# Substitutions in a minibinder against a bacterial methyltransferase

The target, a bacterial class I SAM-dependent methyltransferase: MDDAALRRVIEARRRLREDGPLWTRPHEDDFATVTLPAADCDGLRDLLVAERARTVVEIGLAYGSSALAVAEALLTVGGPGIRHLIVDPFQDSAYRDVGWNALLDAGLAATTELRRTPSALALARLVEEGHTADAAFVDGSHRFHEVFVDLYYLRKIVRPGGLVVADDDWAPSVHTALRYYVEHLGWTPVDCGLRRCRAFRLPAESFEPDFLSFQGF

The starting binder, 64 residues long: MLSEEELTEADLKEFEKIADAFLDNPGASPEDIEVFIDFLERYAAGSDPEAARILDEILDRLRR

All structures and binding effects described here are predicted by computation, and none has been measured.

## The site

The binder engages the target with two helices. Its N-terminus and the start of helix 1 lie against target Glu18, Asp19, Phe31, Ala32 and Pro37. Helix 2 covers target Trp170 and a loop carrying target Arg195 and Arg196. The site thus offers both nonpolar surface and charged groups.

Each trial alters the incumbent, the best design so far. Residues belong to the binder unless marked as the target's.

## Trial 1: Glu6 to Lys, Asp11 to Gln

This variant is predicted to bind the target worse than the incumbent. Position 6 has no lasting contact as either residue. Asp11 forms a salt bridge with target Arg196, though it sits near the like charge of target Asp40. Neutral Gln11 gives up both interactions and rests against target Ala32. The binder also shifts and loses N-terminal contacts, so the salt bridge need not be the explanation.

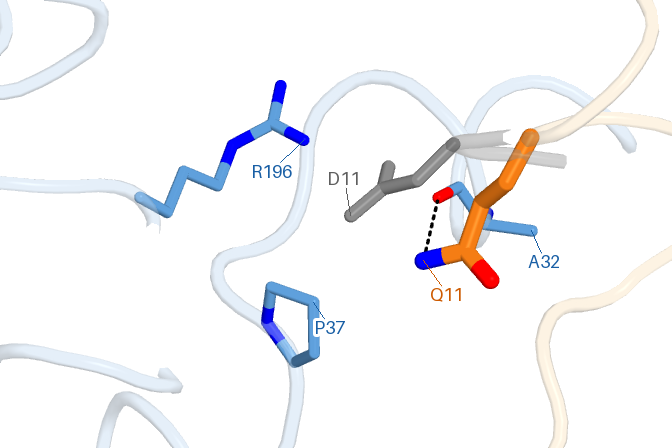
Asp11 to Gln, with the old side chain gray, the new one orange, and target Ala32, Pro37 and Arg196 blue. Throughout, dashed lines are the polar contacts of just the one model drawn; the text goes by what most predictions agree on, which may be fewer bonds.

## Trial 2: Glu31 to Trp, Val35 to Ala

In predicted binding, this variant underperforms the incumbent. On helix 2, Glu31 pairs with target Arg179, whereas Trp31 only grazes target Arg179 and His175. Ala35 keeps valine's contact with target His175 but no longer reaches target Trp170. Either loss could matter, and a new salt bridge from Asp38 to target Arg198 apparently fails to compensate.

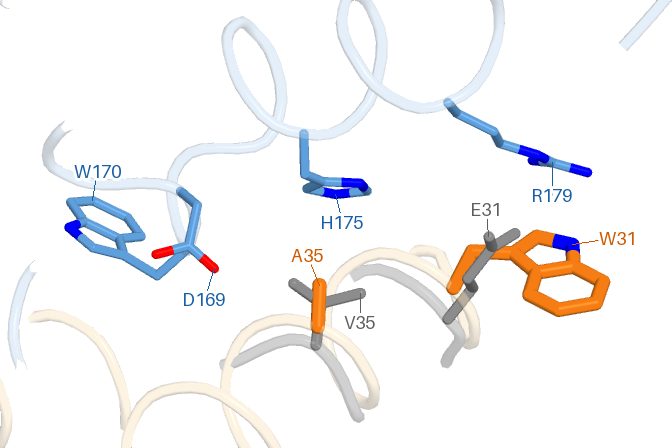
Val35 to Ala and Glu31 to Trp, with target Trp170, His175 and Arg179.

## Trial 3: Met1 to Ser, Phe39 to Tyr

Modelled with the target, this variant seems a far weaker binder. In the incumbent, Met1 touches target Glu18 and Asp19, while Phe39 lies against target Trp170 and Arg196. Tyrosine's hydroxyl may be hard to accommodate there, but the variant has no reliable placement from which to check.

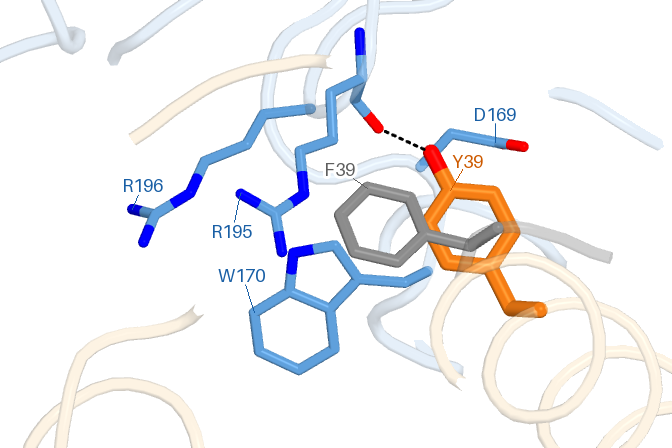
Phe39 to Tyr, with target Asp169, Trp170, Arg195 and Arg196.

## Trial 4: Phe22 to Trp, Ser47 to His

Predicted recognition of the target is far poorer. Phe22, on helix 1, just brushes target Pro172, and Ser47, in the loop after helix 2, hydrogen-bonds to target Arg195. Both replacements are bulkier and might crowd their surroundings, although the resulting complex is too uncertain to show this.

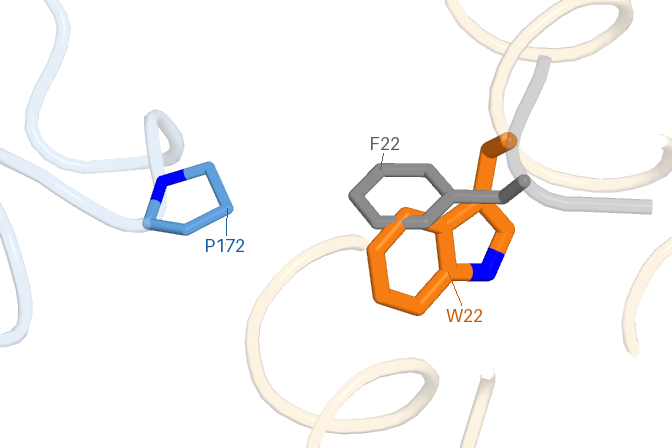
Phe22 to Trp, overlaid on the incumbent's pose beside target Pro172.

## Trial 5: Val35 to Ile, Gly46 to Arg

In the model, this variant looks like a much worse binder than the incumbent. Val35 fits against target Trp170 and His175, where isoleucine must find room for another carbon. Gly46 skims target Arg195, so arginine here could bring positive charges together. Without a dependable pose, both explanations remain conjecture.

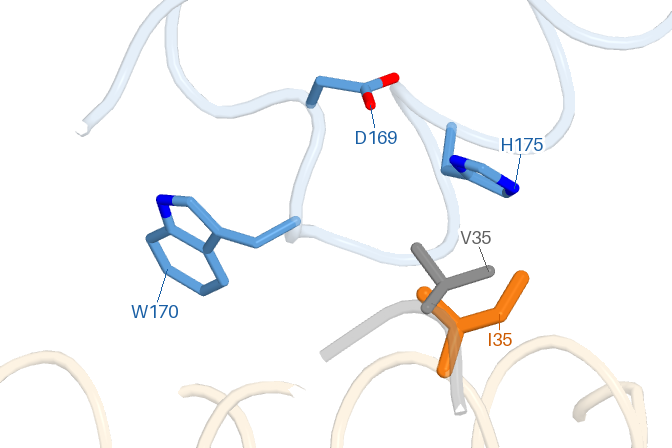
Val35 to Ile, with target Asp169, Trp170 and His175.

## Trial 6: Phe36 to Ser, Tyr43 to Glu

Computed binding deteriorates sharply. Phe36 leans on target Trp170, and Tyr43 lies along target Arg195 and Arg196, hydrogen-bonding to the former. The variant cannot be placed with confidence. Removing both rings probably strips helix 2 of contact surface that glutamate's charge cannot replace, even near arginines.

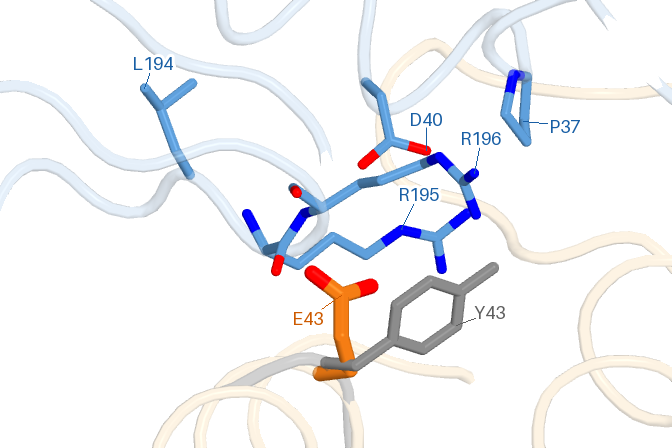
Tyr43 to Glu, overlaid on the incumbent's pose near target Asp40, Arg195 and Arg196.

## Trial 7: Glu31 to Tyr, Phe39 to Trp

This variant is expected to bind the target far worse. Tyr31 lacks the charge for the salt bridge to target Arg179, and Trp39 brings a larger ring to the space beside target Trp170 and Arg196. No trustworthy complex emerges, and either substitution could be responsible.

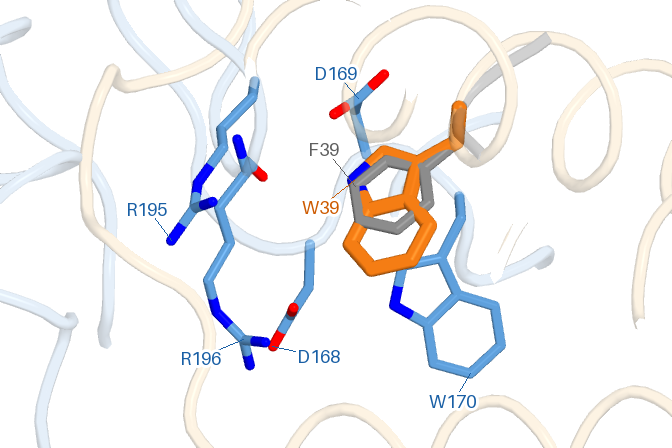
Phe39 to Trp, overlaid on the incumbent's pose near target Asp169, Trp170 and Arg196.

## Trial 8: Glu4 to Pro, Phe39 to Tyr

The variant's predicted binding falls far below the incumbent's. Glu4, early in helix 1, touches target Pro37 and hydrogen-bonds to the backbone of target Ala38 and Ala39. Proline's side chain cannot make such bonds. The new pose is unresolved, but a second large loss involving Tyr39 casts suspicion on the hydroxyl without isolating it.

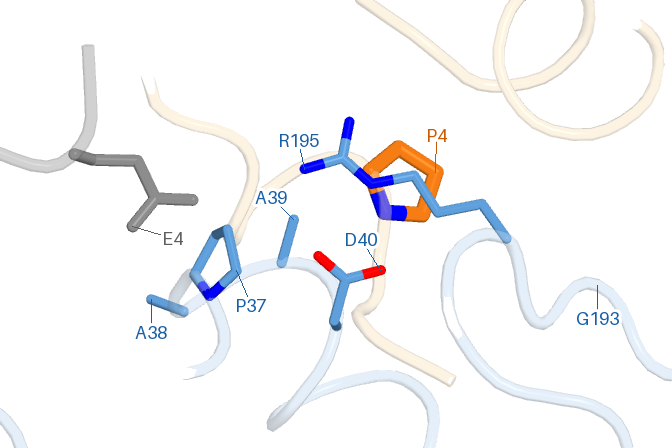
Glu4 to Pro, overlaid on the incumbent's pose near target Pro37, Ala38 and Ala39.

## Trial 9: Arg42 to Tyr, Ser47 to Gln

As modelled, this variant appears to be a much weaker binder. Although close to the like charge of target Arg198, Arg42 forms a salt bridge with target Asp169 and hydrogen-bonds to the backbone of target Leu194 and Arg195. Tyrosine is unlikely to reproduce that network, and Gln47 may disturb serine's bond to target Arg195. The variant's own contacts cannot be established.

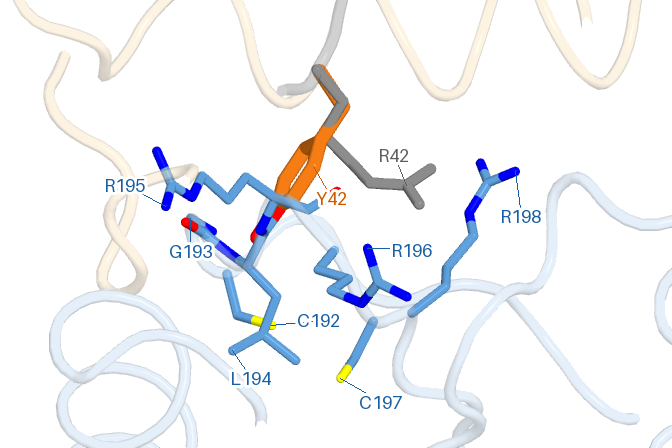
Arg42 to Tyr, overlaid on the incumbent's pose near target Leu194, Arg195 and Arg198.

## Trial 10: Leu2 to Pro, Asp11 to Gln

Predicted recognition of the target is about unchanged, and the incumbent stays. Pro2 retains leucine's contact with target Phe31 but loses target Ala32. Gln11 exchanges the salt bridge to target Arg196 for a hydrogen bond and removes the negative charge near target Asp40. Met1, Glu4 and Leu7 also shed contacts, so gains and losses may cancel.

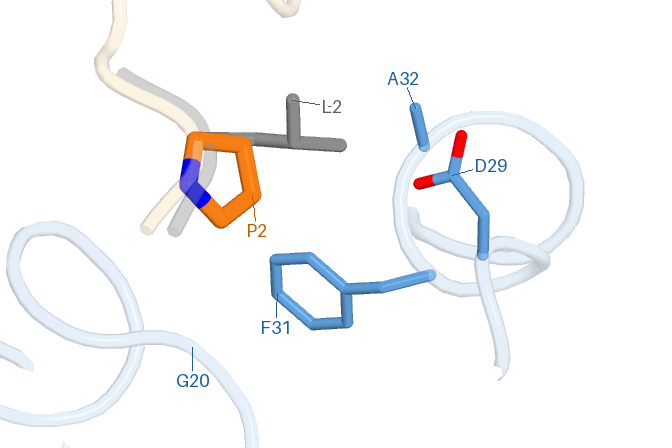
Leu2 to Pro, with target Phe31 and Ala32.

## Trial 11: Asp32 to Leu, Tyr43 to Arg

By prediction, this variant looks like a far worse binder than the incumbent. Asp32 rests against target Pro172, and leucine changes both its shape and its charge. Arg43 replaces the ring lying along target Arg195 and Arg196 with another positive charge. Repulsion is plausible, though no credible pose is available to confirm it.

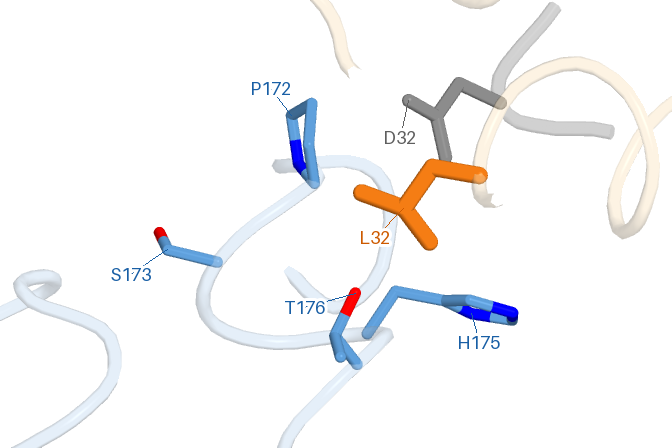
Asp32 to Leu, with target Pro172, Ser173, His175 and Thr176.

## Trial 12: Phe15 to Asp, Ile18 to Phe

Modelled binding drops steeply. On helix 1, Phe15 has only a glancing contact with target Arg196, while Ile18 sits against target Trp170. Aspartate might destabilize the binder's own fold, or Phe18 might crowd the target tryptophan. The variant's placement is too doubtful to distinguish these possibilities.

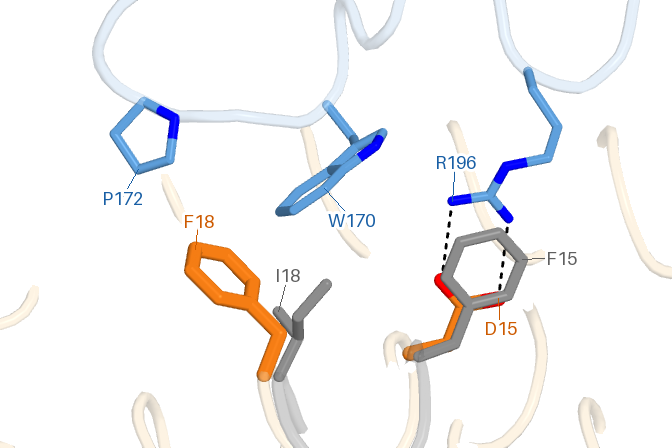
Ile18 to Phe and Phe15 to Asp, with target Trp170, Pro172 and Arg196.

## Trial 13: Leu2 to Ala, Glu14 to Phe

The prediction is that this variant binds the target worse. Ala2 loses leucine's hold on target Phe31 and Ala32, and Met1 and Glu4 lose contacts too. Phe14 settles against target Arg196, which Glu14 scarcely reaches, and Glu5 gains a salt bridge to target Arg195 while approaching the like charge of target Asp40. The looser N-terminus may outweigh the gains.

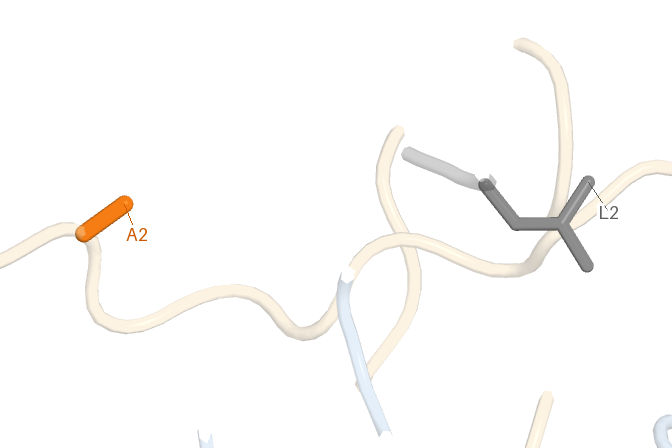
Leu2 to Ala, with the old binder overlaid on the new pose and no target residue close enough to draw.

## Trial 14: Glu6 to Lys, Thr8 to Ile

This variant outperforms the incumbent in predicted binding, and both substitutions are carried forward. Thr8 only grazes target Pro37 and Arg195, whereas Ile8 sits against that proline's ring, a suitable nonpolar partner. Position 6 goes from no lasting contact to a faint one with target Ala32. Ser3 gains a hydrogen bond to the backbone of target Arg17, and the Gly46 backbone gains one to target Arg195.

Leu2 leaves target Phe31 and Ala32, so those contacts appear dispensable here. Ile8 offers the clearer chemical explanation, but its effect is not isolated.

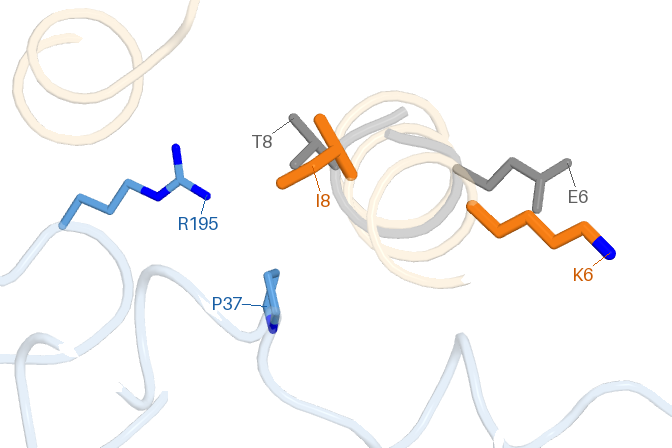
Thr8 to Ile and Glu6 to Lys, with target Pro37 and Arg195.

## Trial 15: Asp11 to Gln, Phe36 to Tyr

Modelled with the target, this variant seems a stronger binder than the new incumbent, and both substitutions are kept. Gln11 trades the salt bridge to target Arg196 for a hydrogen bond and removes the like charge near target Asp40. It also touches target Pro37 and hydrogen-bonds to the backbone of target Ala32 and Thr35. An amide can both donate and accept hydrogen bonds, which may suit this spot.

Tyr36 preserves the aromatic contact with target Trp170, while the N-terminus rearranges against target Arg17, Glu18 and Asp19. Neither substitution can take sole credit. Gln11 has now accompanied a loss, a tie and a gain, so its value may depend on the accompanying substitutions.

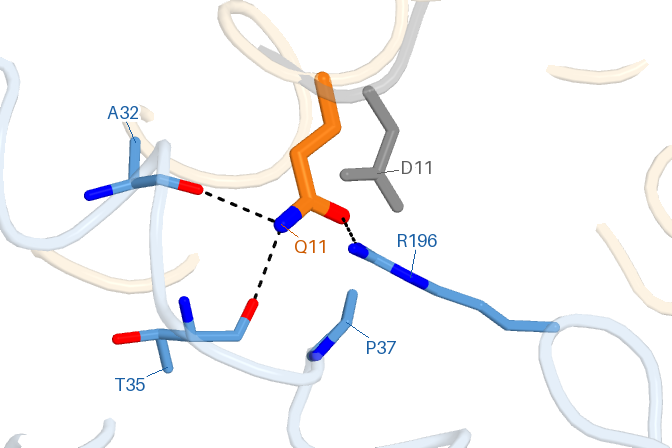
Asp11 to Gln, with target Ala32, Thr35, Pro37 and Arg196.

## The final design

The best design combines Glu6 to Lys, Thr8 to Ile, Asp11 to Gln and Phe36 to Tyr. It is predicted to bind far better than the start, with a confidently modelled interface.

Its sequence: MLSEEKLIEAQLKEFEKIADAFLDNPGASPEDIEVYIDFLERYAAGSDPEAARILDEILDRLRR

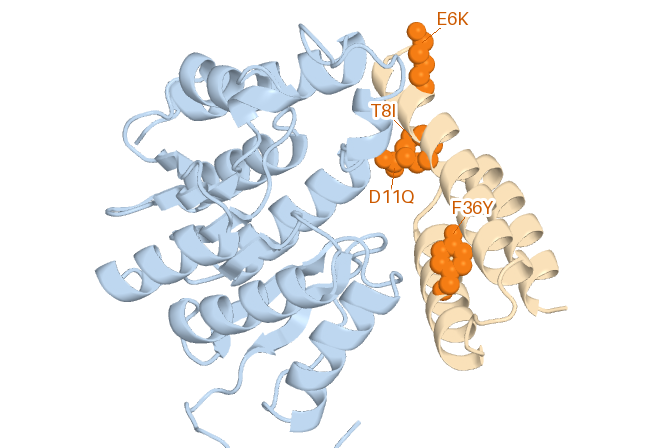
The final complex, with the target pale blue, the binder pale orange and the substituted side chains as orange spheres.

## What this target wants

The predictions favor nonpolar and aromatic side chains around target Trp170: Ile18, Phe22, Val35, Phe39, and Tyr or Phe at position 36. They also favor polar partners nearby: Glu31 for target Arg179, Arg42 for target Asp169, and Tyr43, Ser47 and the Gly46 backbone for target Arg195.

On helix 1, they favor Glu4 bonding to the target backbone, nonpolar Leu7 against target Phe31 and Pro37, and an amide at position 11 in the company of Lys6, Ile8 and Tyr36. Ile8 meets target Pro37 when introduced, although it is not among the final design's main contacts.

The predictions discourage enlarging Phe39, resizing Val35, replacing Glu31 or Arg42 with aromatics, putting charge at positions 15, 43 or 46, and adding bulk at positions 18, 22 or 47. Because every trial pairs two substitutions, each of these warnings remains an inference.